The target, a MafI family immunity protein: MMVLKIDESKLLTDMYSDEYFPNHLVDKLKSILLTACKEIESQKPKKLEELYTITCQATELINDLQGEFEESDSEIETVARDDIVSSFEYIATMYGFTNADLEELVATRDW

The starting binder, a nanobody: QVQLVESGGGLAKPGGSLRLSCVATGTFFSIIAMGWYRQAPGKDRELVAEIFLGGKTYYADSVKGRFTISRDDAKNAVYLQMSDLKSEDTAVYYCNILVVGRRGPRLSLADYWGQGTRVTVSS

The site is helical. Target His24, Asp27, Lys28, Ser31, Leu34, Thr35 and Lys38 lie mainly toward the binder's CDR1 and CDR2 loops, while target Gln57, Leu61, Asp64 and Leu65 meet CDR3. Numbering is sequential along each chain. Every structure and effect on binding here comes from computation, not experiment. Each design mutates the reference, the best binder so far.

Problem: Up, down, or flat: binding after p.Leu53Thr?

Solution: Flat, by prediction. In CDR2, Leu53 rests against target Leu34 and Thr35, whereas threonine only grazes target Ser31. A salt bridge appears between binder Glu50 and target Lys28, perhaps compensating. The reference stays.

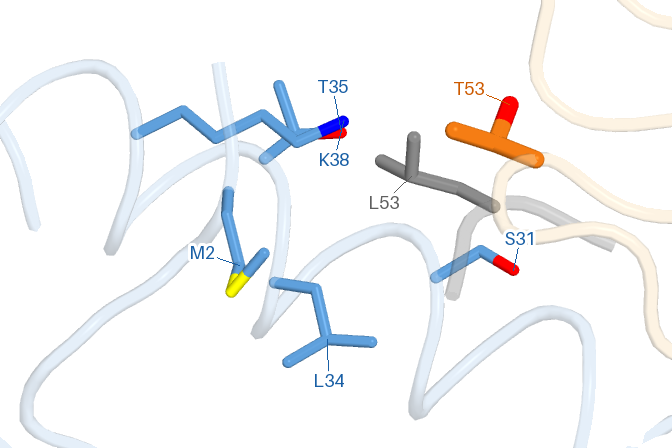
p.Leu53Thr, with the old side chain gray, the new one orange, and target residues including Ser31, Leu34 and Thr35 blue. These views use one predicted model apiece and draw its polar contacts as dashes; a bond that most other predictions lack is treated as absent in the text.

Problem: Might you tell me whether p.Phe29Thr, p.Phe52Gly, p.Gly54Met and p.Tyr58His together weaken the binder?

Solution: Yes, predicted binding is weaker. Glycine removes the CDR2 ring covering target Asp27 and Lys28. That loss plausibly outweighs Met54 settling against target Glu8 and Leu34, and His58 against target His24, though no mutation is isolated.

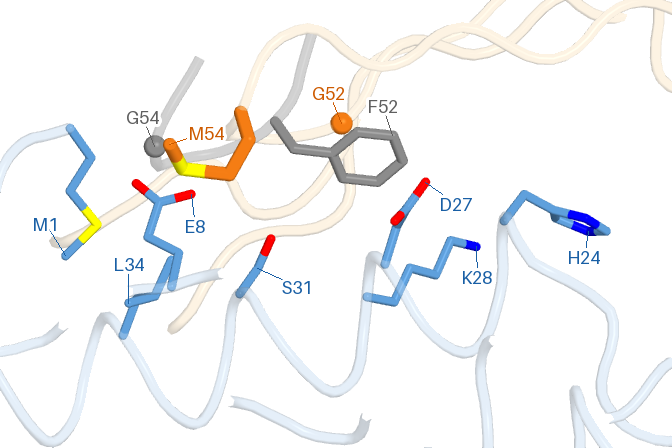
p.Phe52Gly and p.Gly54Met, with target Glu8, Asp27, Lys28 and Leu34.

Problem: Is it true, as my colleague thinks, that p.Gly54Ser binds more poorly than the reference?

Solution: No, it is predicted to bind more strongly, and becomes the reference. This CDR2 serine keeps glycine's glancing contacts with target Glu8 and Leu34 and also brushes Ser31, which hardly explains the gain.

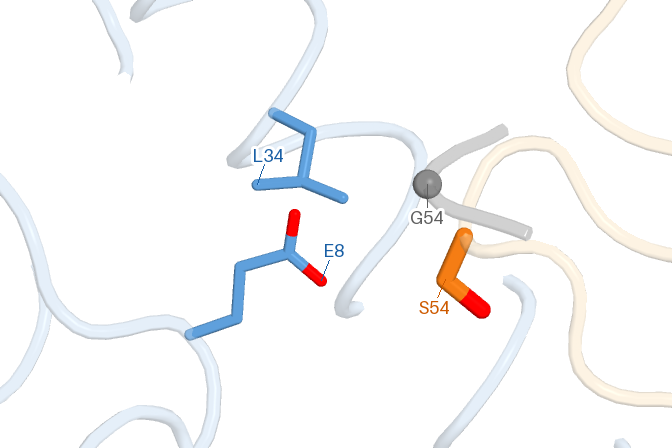
p.Gly54Ser, with target Glu8 and Leu34.

Problem: p.Phe52Pro: keep or toss?

Solution: Toss; modelled binding worsens. Phenylalanine spans target His24, Asp27 and Lys28, while proline reaches only Asp27. This patch seems to need a broad side chain.

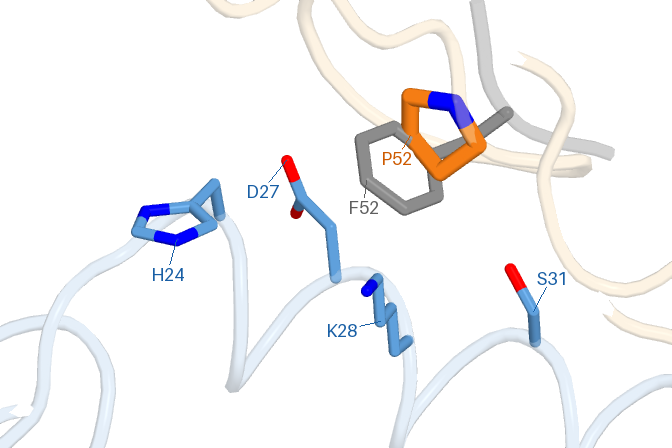
p.Phe52Pro, with target His24, Asp27 and Lys28.

Problem: Up, down, or flat after p.Ser30Lys, p.Ile32Val, p.Ser54Gln and p.Leu98Asn?

Solution: Far down, by prediction. In CDR1, Lys30 loses serine's hydrogen bond to target Thr35, and Val32 loses a backbone hydrogen bond to target Ser31. New hydrogen bonds, from Gln54 to target Ser31 and Asn98 to target Lys28, do not rescue the design. The blame cannot be apportioned.

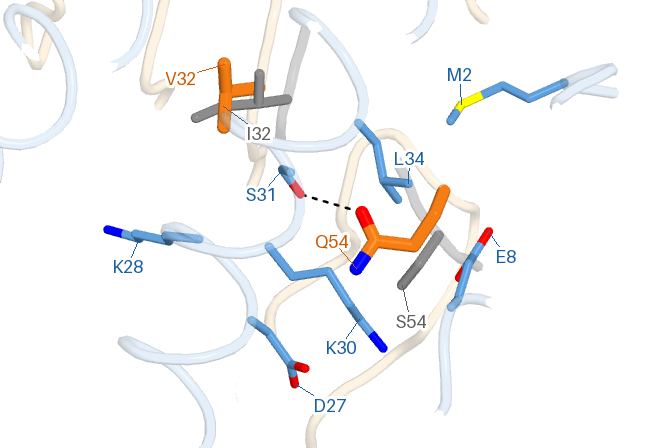
p.Ser54Gln and p.Ile32Val, with target Lys28, Ser31 and Leu34.

Problem: I wonder, do p.Ser30Asn, p.Phe52Trp, p.Leu53Gln and p.Ser54Asn make a weaker binder?

Solution: Yes, weaker in the model. Trp52 retains phenylalanine's partners, Asn30 still bonds to target Thr35, and Gln53 and Asn54 add hydrogen bonds to target Ser31, Lys38 and Glu8. The contacts leave the decline unexplained, although burying polar groups can cost more than their bonds repay.

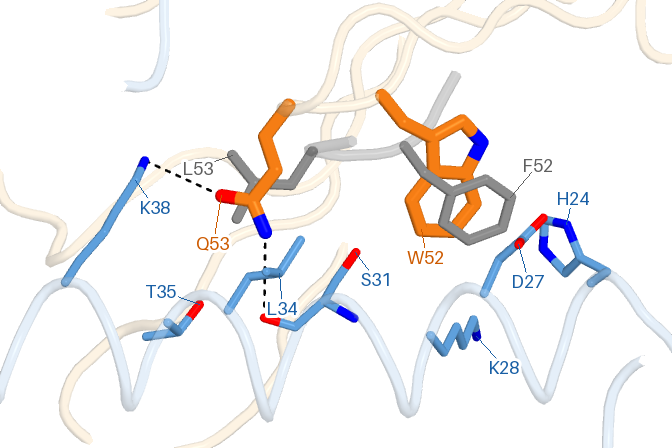
p.Phe52Trp and p.Leu53Gln, with target His24, Lys28, Ser31 and Lys38.

Problem: My colleague expects p.Arg103Glu to bind more poorly. Do you agree?

Solution: No, computed binding is comparable, and the reference stays. Neither side chain at this CDR3 position makes lasting contact with the target, which probably explains why reversing the charge matters so little.

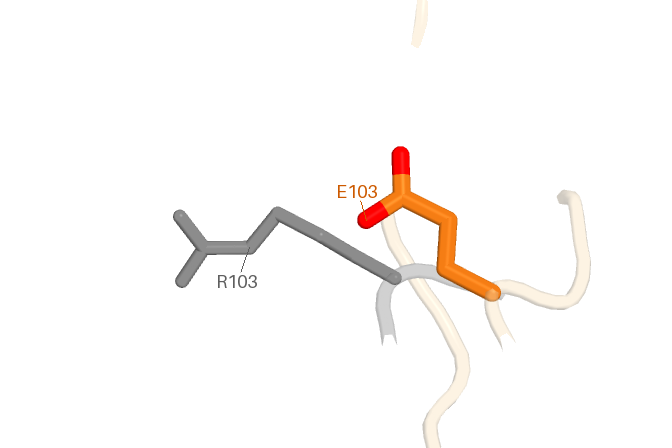
p.Arg103Glu, with no target residue near enough to draw.

Problem: p.Leu107Val: keep or toss, binding-wise?

Solution: Either; predicted binding is about the same, so Leu107 stays. Both side chains lie against target Gln57 and Leu61, suggesting that a smaller hydrophobic residue suffices in this part of CDR3.

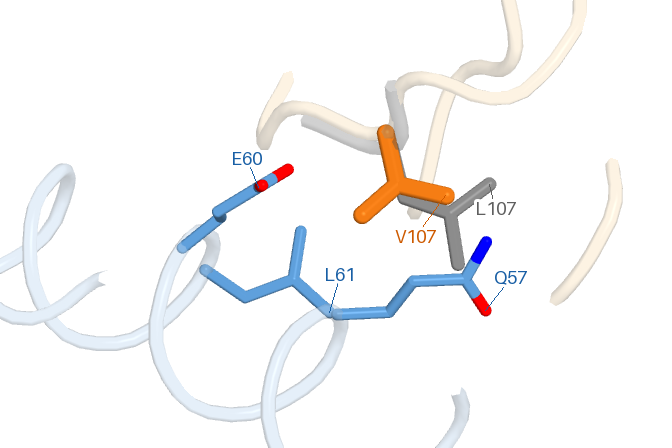
p.Leu107Val, with target Gln57, Glu60 and Leu61.

Problem: Up, down, or flat: binding after p.Phe52Thr and p.Tyr58His?

Solution: Down, in the model. Thr52 gives up target His24 and Lys28, while His58 keeps target His24 but lacks tyrosine's hydrogen bond to Asp27. Either could matter, though the proline result points toward losing Phe52.

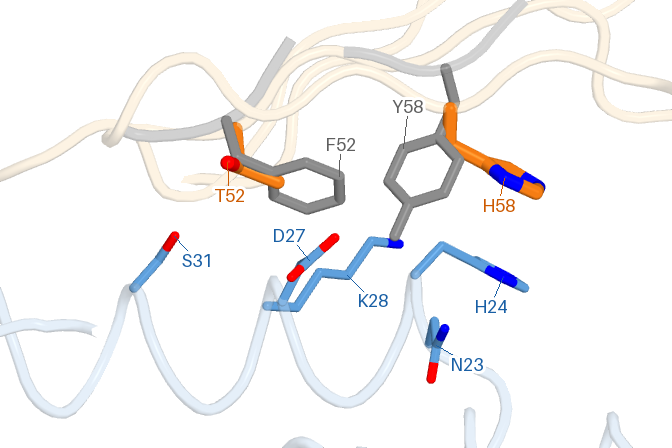
p.Phe52Thr and p.Tyr58His, with target His24, Asp27 and Lys28.

Problem: Could you tell me whether p.Ile32Val alone weakens the binder?

Solution: Yes, it is predicted to. Valine preserves the packing and backbone hydrogen bond with target Ser31 and even reaches Lys28. Elsewhere, binder Tyr58 lets go of target Asp27, but that also happens harmlessly with p.Leu107Val. The contacts do not show why one carbon matters.

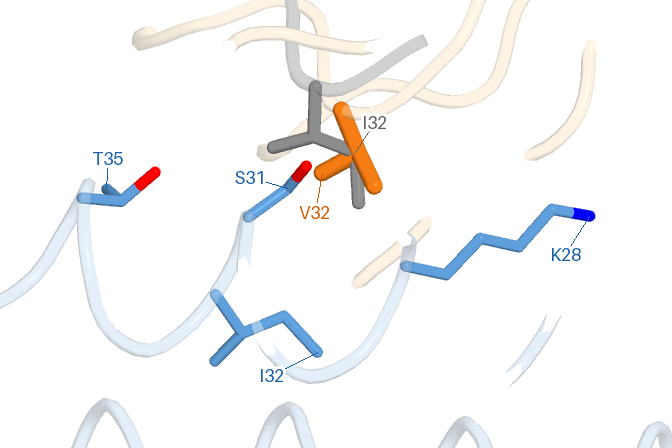
Binder p.Ile32Val, with target Lys28, Ser31, Ile32 and Thr35.

Problem: Does combining p.Ser30Glu, p.Lys56Ser, p.Arg102Asp and p.Ser108Arg give poorer binding, as my colleague thinks?

Solution: No, predicted binding is stronger, and all four enter the reference. Glu30 trades a hydrogen bond with target Thr35 for a salt bridge with Lys38. In CDR3, Arg108 forms another with target Asp64, which serine only skims. Ser56 remains marginal, and Asp102 loses arginine's faint contact with target Gln57. Charge pairing is the likely benefit, though neither bridge is tested alone.

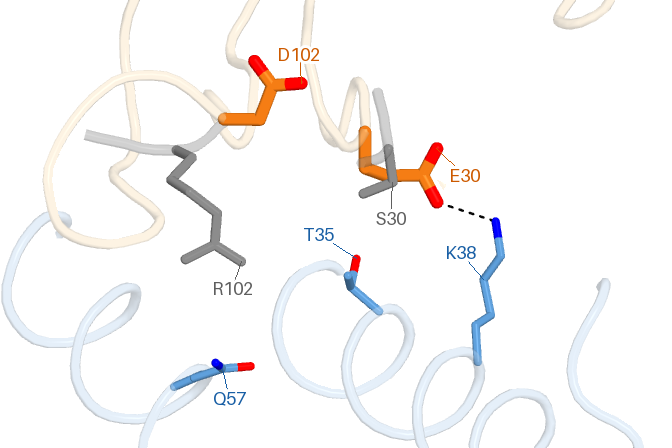
p.Ser30Glu and p.Arg102Asp, with target Thr35, Lys38 and Gln57.

Problem: p.Gly101Val: keep or toss?

Solution: Keep; computed binding improves, and the reference takes Val101. Neither residue steadily touches the target, but binder Arg106 gains a hydrogen bond to the backbone of target Glu60, and binder Ile32 meets target Lys28. Replacing flexible glycine may help shape CDR3.

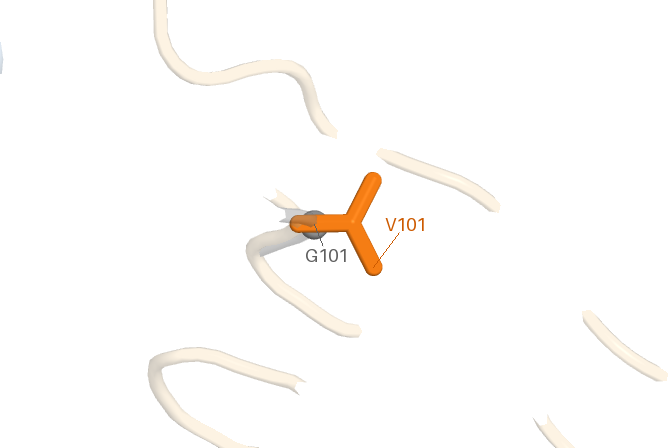
p.Gly101Val, with no target residue within drawing range.

Problem: Up, down, or flat after p.Phe29Ile and p.Tyr58Glu?

Solution: Flat, by prediction, so the reference stands. Ile29 drops phenylalanine's contact with target Glu39. Glu58 still leans on target His24 but brings negative charge near Asp27. Both binder positions appear tolerant.

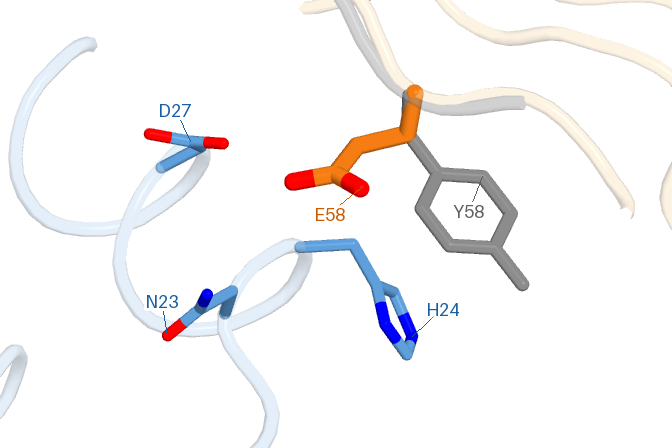
p.Tyr58Glu, with target Asn23, His24 and Asp27.

Problem: I was wondering whether p.Arg108Asn with p.Leu109Glu makes a weaker binder.

Solution: Yes, far weaker by prediction, and the binder cannot be placed reliably. In the reference, Arg108 pairs with target Asp64, and Leu109 nestles against target Leu61, Asp64 and Leu65. Removing the positive charge while putting an acid beside leucines and an aspartate probably spoils this patch.

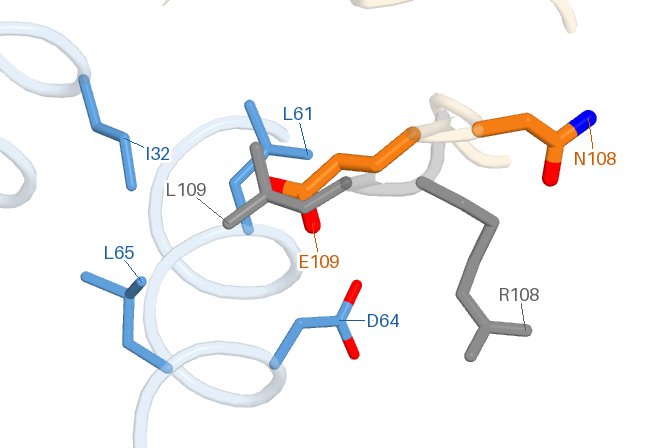
p.Leu109Glu and p.Arg108Asn, with target Leu61, Asp64 and Leu65.

Problem: My colleague thinks p.Phe29Leu with p.Leu53Tyr binds more poorly. What is your opinion?

Solution: It is predicted to bind more strongly, and both mutations join the reference. Where Leu53 rests only on target Ser31, tyrosine covers Ser31, Leu34 and Thr35 and adds a backbone hydrogen bond to Ser31. Leu29 loses touch with target Glu39, so tyrosine is the likelier contributor, though it is not isolated.

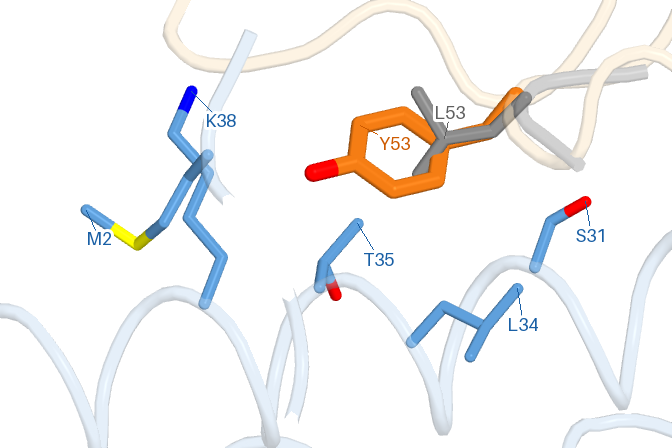
p.Leu53Tyr, with target Ser31, Leu34 and Thr35.

Problem: p.Ile32Val, p.Ser56Arg, p.Leu107Phe and p.Leu109Phe: keep or toss?

Solution: Toss; predicted binding worsens greatly, with no trustworthy placement from which to read contacts. Ser56 and Leu107 only skim the target in the reference, whereas Leu109 sits against target Leu61 and Leu65, where a ring might crowd. Val32 is already unfavorable alone, so several causes are possible.

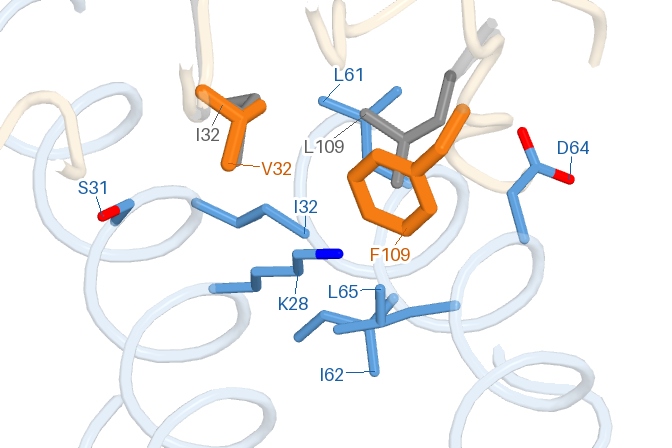
p.Leu109Phe and p.Ile32Val laid onto the reference's pose, with target Ser31, Leu61, Asp64 and Leu65.

The best design carries p.Phe29Leu, p.Ser30Glu, p.Leu53Tyr, p.Gly54Ser, p.Lys56Ser, p.Gly101Val, p.Arg102Asp and p.Ser108Arg. It is predicted to bind far better than the start, through a confidently modelled interface.

Its sequence: QVQLVESGGGLAKPGGSLRLSCVATGTFLEIIAMGWYRQAPGKDRELVAEIFYSGSTYYADSVKGRFTISRDDAKNAVYLQMSDLKSEDTAVYYCNILVVVDRGPRLRLADYWGQGTRVTVSS

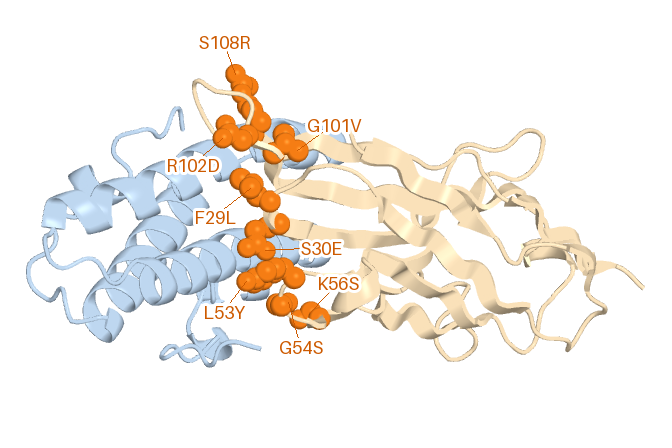
The final complex, target pale blue and binder pale orange, with side chains that differ from the start as orange spheres.

What, then, does this target want? Along its His24 to Thr35 stretch, the predictions favor substantial hydrophobic or aromatic side chains: binder Ile32, Phe52 and probably Tyr53, with Leu98 against target Lys28. Around target Leu61, the favored designs keep aliphatic binder Val100 and Leu109. They also pair charges: binder Glu30 with target Lys38, binder Glu50 with target Lys28, and binder Arg106 and Arg108 with target Asp64. Binder Ser54 and Val101 each outperform glycine despite little or no direct contact.

The predictions disfavor shrinking binder Phe52 or Ile32, and combinations that put an acid or a ring at binder position 109. Extra hydrogen bonds alone are no guarantee of better predicted binding.